# A nanobody against a cupin domain protein

The surface covered by the binder is a patch of beta strands and adjoining loops on a cupin domain protein from Oceanospirillales, where aromatic side chains lie among charged ones. The binder is a nanobody (VHH). Every structure and binding outcome here is computed, and none is measured.

Target sequence: MSAEQANLFHEAPINPDREFQEKLIGNSGFTLERIVSHGHRTPDGEWYTSDDEEWVTVLAGSATLQLENRKEPYELKAGDYLTIPANTRHRVEWTDETCDTVWLALHVRGQS

Starting binder: QVQLVESGGGLVQTGGSLRLSCAASGRTSSINAMGWFRQAPGKEREFVSSIRTDIPYKFYANSVKGRFTISRDNAKNTVYLQMNSLKAEDTAVYYCAAFTEPYTVKSDPSDVDYWGQGTQVTVSS

Co-folded model of the target and the binder:
Amino acid sequence: MSAEQANLFHEAPINPDREFQEKLIGNSGFTLERIVSHGHRTPDGEWYTSDDEEWVTVLAGSATLQLENRKEPYELKAGDYLTIPANTRHRVEWTDETCDTVWLALHVRGQS
Amino acid sequence: QVQLVESGGGLVQTGGSLRLSCAASGRTSSINAMGWFRQAPGKEREFVSSIRTDIPYKFYANSVKGRFTISRDNAKNTVYLQMNSLKAEDTAVYYCAAFTEPYTVKSDPSDVDYWGQGTQVTVSS
């Protein structure tokens, strides 16, 4: 397998109704994905959860992320990250409407 | 190109449980997420839950969180919906749904690429 150069800030297809998602690398133990948002947010009345732990960071732009078990949302700007424990319900409350928000998300298989 | 077959519906009393199954066949490698919608008489079809096929990332409507659990058997291309603590308002036809888009799954029925035939769930007091 040969090395390939790429850039996390490369242009993503613009879709006003859904985020762009791209798997970067992974195996049975983890998946790393790049996500691009532009004003996207979790639909009203919905929550996300995963059996995997998720380490997520914002590389550009800004967003607000709400965990179900926390009263105050997290405000995330470029360089901020957090780890969402497995089976923790969460939602994206807001992403910047004026620029792309570039996320990097690492999903790690949970230990039993 | 993809067929979805639901099973597990039926009649149950309030507080009871049911487990729905949906088996996918055909070009299943094109499916990026599977899930469930429901439709009560006279109402619009509404999102219940979905799961991505590449990672166990699960989505739930607020009305079912804590009561319903979605899961997937990768080897069988089958998704399950475990429905606990059932209420009268859960009475509906439940439809299996599949999404082929490589992007984040939306809860809008218009984003669904394949539908099952539906299975009736009736919750009586």
């Amino acid at each position: 397998m040969s090395a390939e150069q790429a850039n996390l800030f490369h242009e993503a297809p613009i879709n006003p109704d859904r985020e762009f998602q791209e798997k970067l690398i992974g195996n049975s133990g983890f998946t790393l994905e790049r996500i691009v948002s532009h004003g996207h947010r979790t639909p009203d009345g919905e929550w996300y959860t995963s059996d995997d732990e998720e380490w997520v960071t914002v590389l550009a732009g800004s967003a607000t992320l709400q965990l179900e078990n926390r009263k105050e949302p997290y405000e995330l700007k470029a360089g901020d990250y957090l780890t969402i424990p497995a089976n923790t319900r969460h939602r994206v409350e807001w992403t910047d409407e004026t620029c792309d928000t570039v996320w990097l998300a690492l999903h790690v298989r949970g230990q039993s | 190109q993809v067929q979805l077959v639901e099973s597990g519906g039926g009649l149950v009393q309030t507080g009871g449980s049911l487990r729905l199954s949906c088996a996918a066949s055909g070009r299943t490698s094109s499916i990026n997420a599977m899930g469930w919608f429901r439709q009560a008489p006279g109402k619009e079809r509404e999102f219940v839950s979905s799961i991505r096929t590449d990672i166990p990332y699960k989505f739930y409507a607020n009305s079912v969180k804590g009561r319903f659990t979605i899961s997937r058997d990768n080897a069988k291309n089958t998704v399950y919906l475990q429905m606990n603590s059932l209420k009268a308002e859960d009475t509906a036809v439940y439809y299996c749904a599949a999404f082929t888009e490589p992007y984040t799954v939306k809860s809008d029925p218009s984003d669904v690429d394949y539908w099952g035939q539906g299975t009736q769930v009736t919750v009586s007091s």

Numbering runs sequentially along each chain rather than by an antibody scheme. Each design changes the template, meaning the best binder so far, and every changed residue belongs to the binder.

## The binder's CDR2 and CDR3 loops

Q: Is P102→Y/T104→V predicted to raise, lower or preserve binding?

A: Lower it. In CDR3, an aromatic side chain replaces a rigid proline, and a methyl replaces a hydroxyl. Neither this design nor the starting binder docks reliably, so the comparison is tentative and no contact explains it.

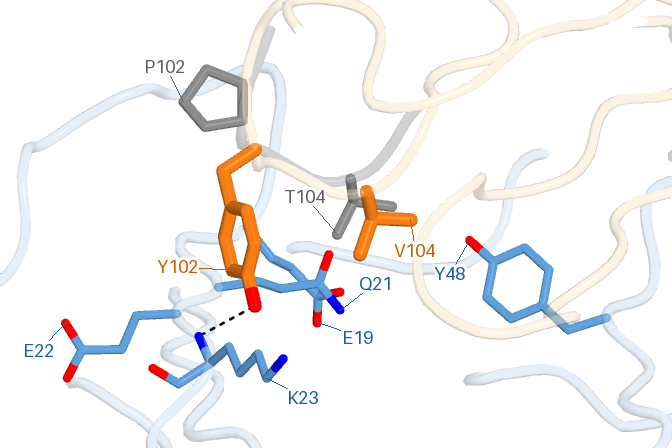
P102→Y/T104→V with target E19, Q21 and Y48; in the close-ups, old side chains are gray, new ones orange and target residues blue. Here and below, any dashes link polar atoms that lie close in one sampled model; the text counts only contacts that most of the models share.

Q: What does R52→K do to modelled binding?

A: It impairs it. Lysine keeps the positive charge in CDR2 but offers fewer hydrogen-bond donors. With the binder's placement uncertain, the cause stays open.

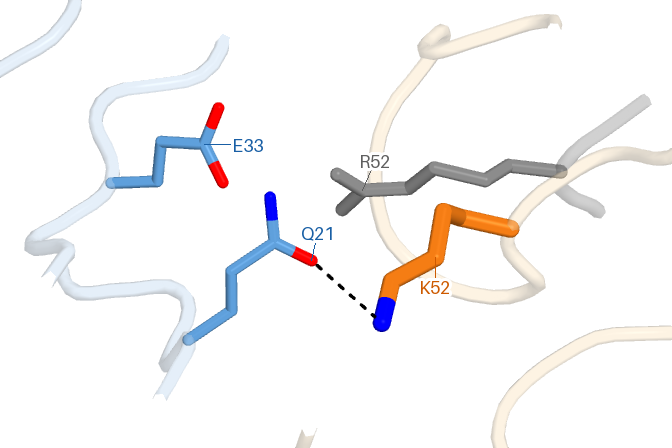
R52→K with target Q21 and E33.

Q: Is P102→V expected to increase affinity?

A: No, a decrease is expected. Valine frees the CDR3 backbone from proline's ring, but there is no dependable pose to show whether that matters.

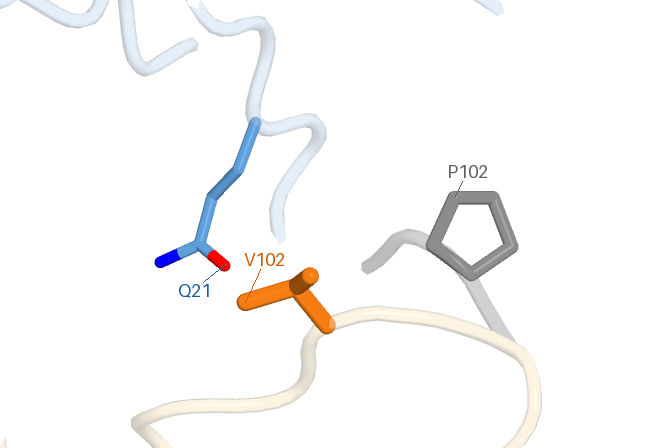
P102→V with target Q21.

Q: With I55→Y, does predicted binding drop?

A: Yes, it drops. A bulky phenol replaces a branched aliphatic side chain in CDR2, and the interface remains too uncertain to interpret.

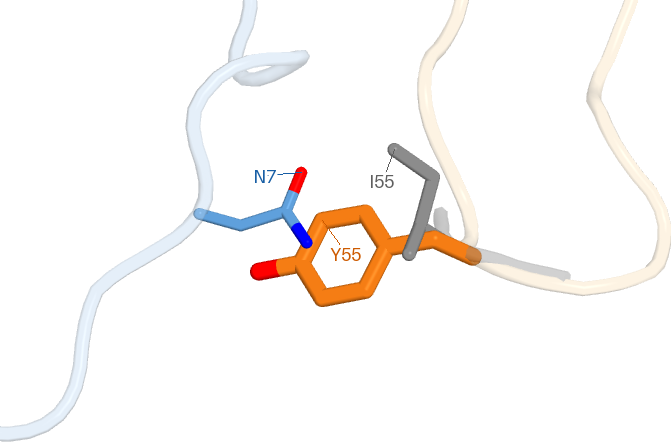
I55→Y with target N7, the old binder laid onto the new pose.

Q: Is Y57→P a gain, a loss or neutral for computed binding?

A: A loss. Proline removes an aromatic ring and a backbone NH from CDR2, though neither can be tied to a trustworthy contact.

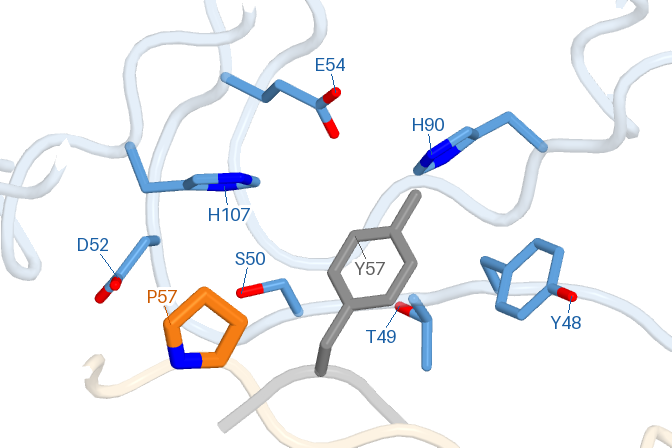
Y57→P with target Y48, S50, H90 and H107.

Q: What is the expected binding outcome of S107→T?

A: Probably diminished binding. This CDR3 position keeps its hydroxyl and adds a methyl. The docking is again too doubtful to supply a reason.

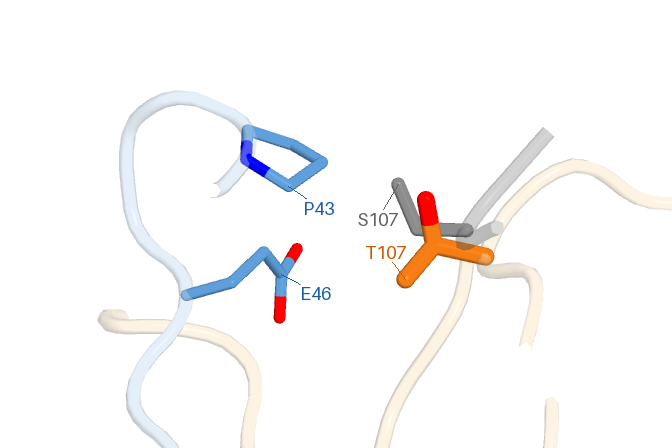
S107→T with target P43 and E46.

Q: Does Y57→V/K58→R raise, lower or preserve predicted binding?

A: It lowers it. CDR2 gives up a ring while keeping the positive charge next door. The pose is unresolved, and the two effects cannot be separated.

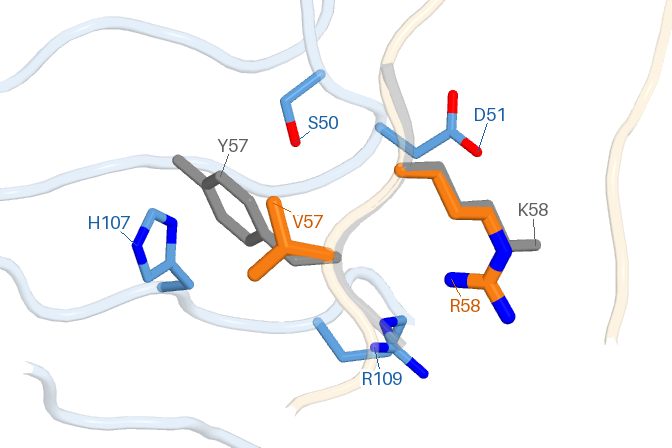
Y57→V/K58→R with target S50, D51, H107 and R109, the old binder laid onto the new pose.

Q: How does K106→R affect modelled binding?

A: It leaves it about unchanged. One basic residue replaces another in CDR3, and the binder still finds no convincing placement. The starting sequence remains the template.

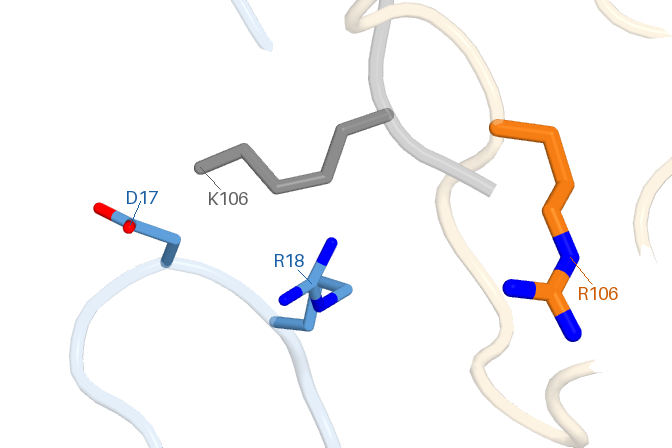
K106→R with target D17 and R18.

Q: Is P56→S/F59→T expected to increase affinity?

A: Yes, a large increase is expected. The previously unsettled binder now has a well-defined pose. In CDR2, S56 hydrogen-bonds through its backbone to target S50 and rests against target D51, making both a backbone-to-backbone bond and a further hydrogen bond with it. T59 lies against target E46 and Y48.

Serine supplies a backbone NH and a hydroxyl that proline lacks, which may suit this polar strand end, while the smaller threonine may let CDR2 sit closer. Neither change is tested alone, so the credit belongs to the pair. Both enter the template.

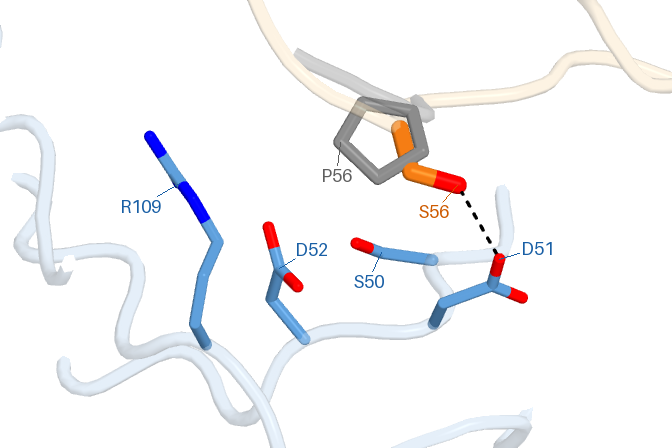
P56→S with target S50, D51, D52 and R109.

## CDR2 against target Y48, D51 and H107

Q: Does computed binding drop with Y57→H?

A: Yes, it drops sharply. Binder Y57 nestles among target Y48, S50, H90 and H107 and hydrogen-bonds to H90. Histidine keeps only the Y48 contact, and binder S56 loses its hydrogen bonds to target D51. A new bond from binder R52 to target Q21 does not compensate. The smaller, more polar ring may support CDR2 less well.

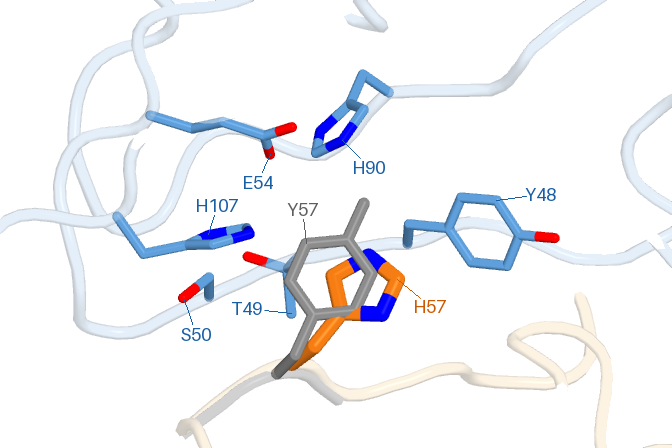
Y57→H with target Y48, S50, H90 and H107.

Q: Is S56→N/D108→R a predicted gain, loss or neutral change?

A: A large loss. N56 still touches and hydrogen-bonds to target D51, but lacks serine's backbone bonds to target S50 and D51. In CDR3, where D108 has no steady partner, R108 forms a salt bridge with target D17 but brings its positive charge close to target R18. Binder T104 also loses its hydrogen bond to target E19 and its contact with target I35. Lost backbone pairing and charge repulsion could both contribute.

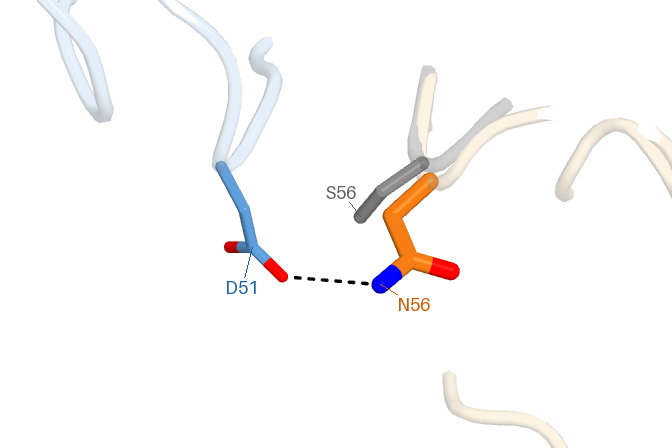
S56→N with target D51.

Q: What binding outcome is expected from I55→V?

A: Probably much weaker binding. Both side chains sit against target T31 and H107, so the contacts do not explain the result. Valine is one carbon smaller and may fill the space less snugly.

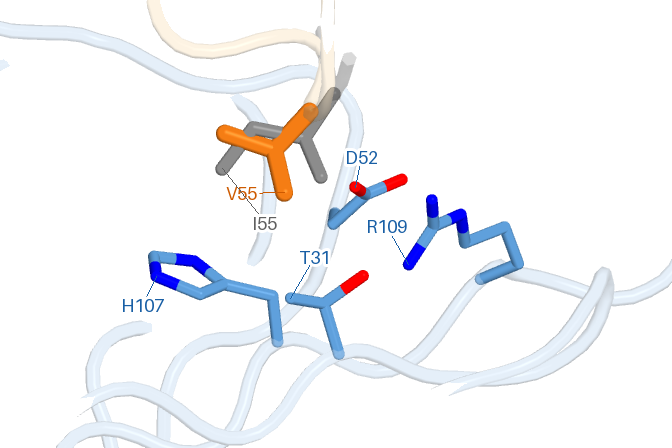
I55→V with target T31, D52, H107 and R109.

## CDR3 and the target around R18 and E46

Q: Is Y103→L predicted to raise, lower or preserve binding?

A: Lower it greatly. In CDR3, Y103 leans on target R18. The leucine variant trades that contact for a backbone hydrogen bond to target Q21, and binder T104 loses touch with target I35. A flat aromatic ring is plausibly a better partner for arginine than a branched aliphatic group.

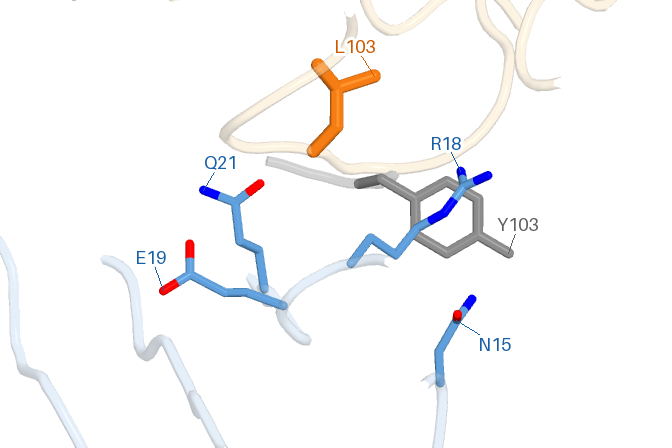
Y103→L with target N15, R18, E19 and Q21.

Q: What does Y57→P/S107→N do to computed binding?

A: It impairs it severely. In the template, Y57 of CDR2 meets target Y48, S50, H90 and H107, while S107 of CDR3 hydrogen-bonds to target E46. The new design can no longer be placed reliably. Losing the ring is a plausible cause, but the asparagine may also contribute.

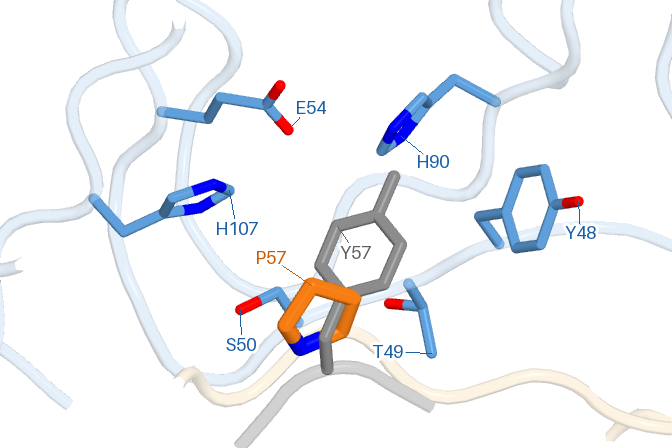
Y57→P with target Y48, S50, H90 and H107.

Q: Is V105→E expected to increase affinity?

A: Yes, an increase is expected. V105 in CDR3 touches only target P43. Glutamate keeps that contact, reaches target R18 and E19, and hydrogen-bonds to the E19 backbone.

Nearby, binder P102 gains contact with target F20, binder T104 pairs backbones with target E19, and binder D108 forms a salt bridge with target R18. The longer side chain, able to accept a hydrogen bond, seems to help seat CDR3 along this loop. E105 joins the template.

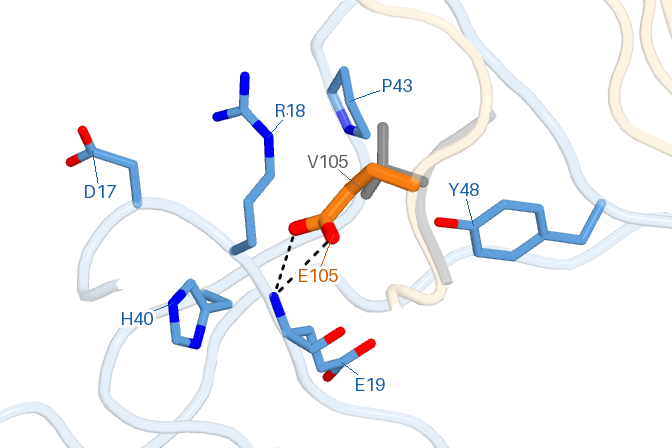
V105→E with target R18, E19, H40 and P43.

Q: With P102→Q, does modelled binding drop?

A: Yes, it drops. Glutamine retains the backbone bond to target Q21 but loses proline's contact with target F20. Binder E105 now touches and hydrogen-bonds to target H40, yet also approaches the like charge of target E19. Framework K65 of the binder loses contact with target W47. Proline may serve both to shape CDR3 and to offer F20 a nonpolar surface.

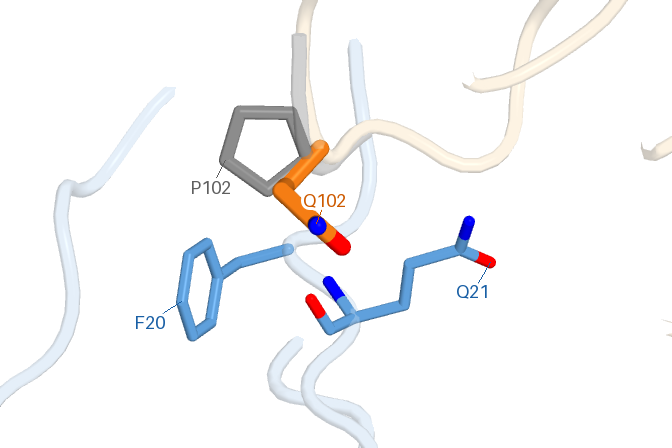
P102→Q with target F20 and Q21.

## The surface around target Y48

Q: Is Y57→F a gain, a loss or neutral for predicted binding?

A: A gain. Phenylalanine stays against target Y48 but gives up tyrosine's contacts with target S50, H90 and H107, including the hydrogen bond to H90. Binder T104 also stops packing against target Q21.

The contacts alone do not explain the improvement, especially as histidine also touches only Y48 and fares badly. One inference is that the site prefers a large nonpolar ring, and that tyrosine's hydroxyl does not repay the cost of leaving water. F57 is carried into the template.

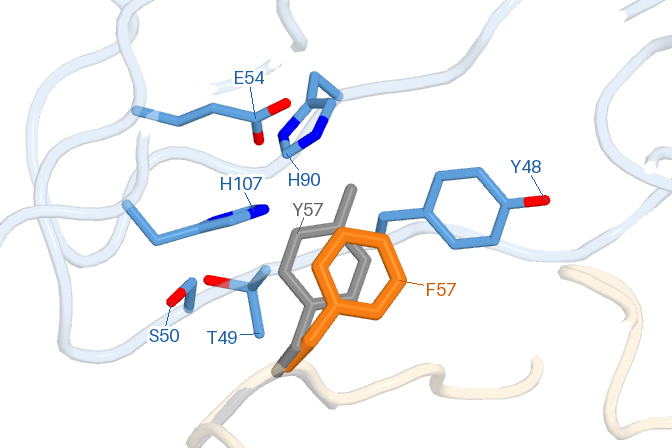
Y57→F with target Y48, S50, H90 and H107.

Q: What is the expected binding outcome of F57→L/E105→T?

A: Probably greatly diminished binding. Leucine still meets target Y48, but neighboring binder S56 exchanges its hydrogen bonds to target S50 and D51 for different ones, losing the backbone pairing. T105 touches target P43 in place of glutamate's hold on target R18 and E19. Both loops are disturbed, so neither change can take the blame alone.

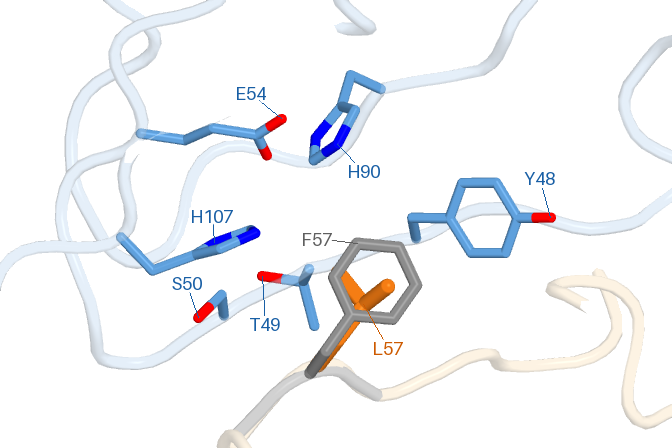
F57→L with target Y48, T49, S50 and H90.

Q: Does F57→A/T104→H raise, lower or preserve computed binding?

A: It lowers it steeply. Alanine loses the contact with target Y48 and only grazes target T49 and S50, while binder S56 loses a hydrogen bond to target D51. H104 keeps threonine's bonds to target E19 and adds contact with target I35 and Y48, but drops the backbone bond to target Q21. Binder E105 also ends up near the negative charge of E19. The missing ring may matter most, though this design does not isolate it.

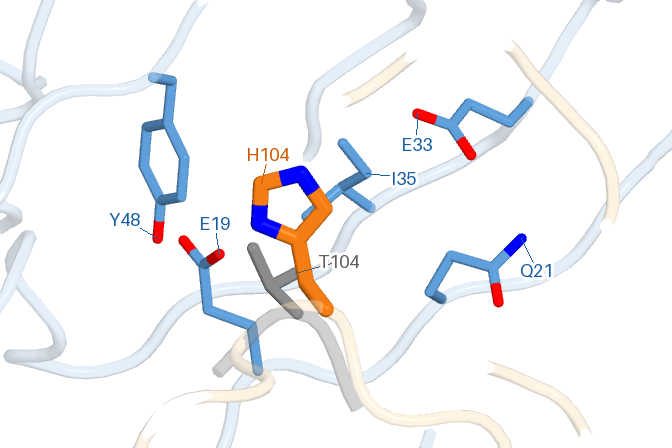
T104→H with target E19, Q21, I35 and Y48.

## The whole interface

The best design overall carries P56→S/Y57→F/F59→T/V105→E. It is predicted to bind far better than the starting nanobody, and its interface is modelled with confidence.

Final binder: QVQLVESGGGLVQTGGSLRLSCAASGRTSSINAMGWFRQAPGKEREFVSSIRTDISFKTYANSVKGRFTISRDNAKNTVYLQMNSLKAEDTAVYYCAAFTEPYTEKSDPSDVDYWGQGTQVTVSS

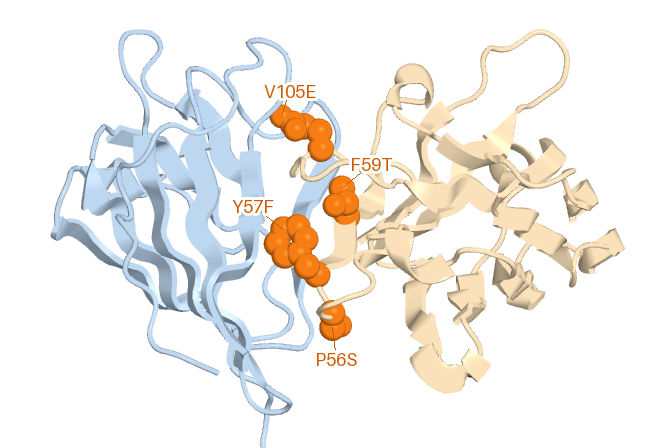
The final complex, with the target pale blue, the binder pale orange and the side chains that differ from the start as orange spheres.

The predictions favor a binder that pairs its backbone with two stretches of the target. Along the first, binder S56, K58, Y60 and N62 bond to target D51, T49, W47 and G45, respectively. Along the second, binder P102 and T104 bond to target Q21 and E19. Salt bridges surround these pairings: binder R52, K58 and K65 meet target E33, D51 and E68, while binder D108 and D111 meet target R18.

In CDR2, the favored side chains are isoleucine at 55, the small polar pair of serine at 56 and threonine at 59, and phenylalanine at 57 against target Y48. In CDR3, they are proline at 102 beside target F20, tyrosine at 103 against target R18, and glutamate at 105 reaching the backbone of target E19.

The predictions argue against trimming binder position 55, putting a smaller or more polar residue at 57, or giving up the rings at 102 and 103. Less directly, because the evidence comes from paired changes, they also discourage disturbing the backbone bonds of binder S56 or placing a positive charge beside target R18.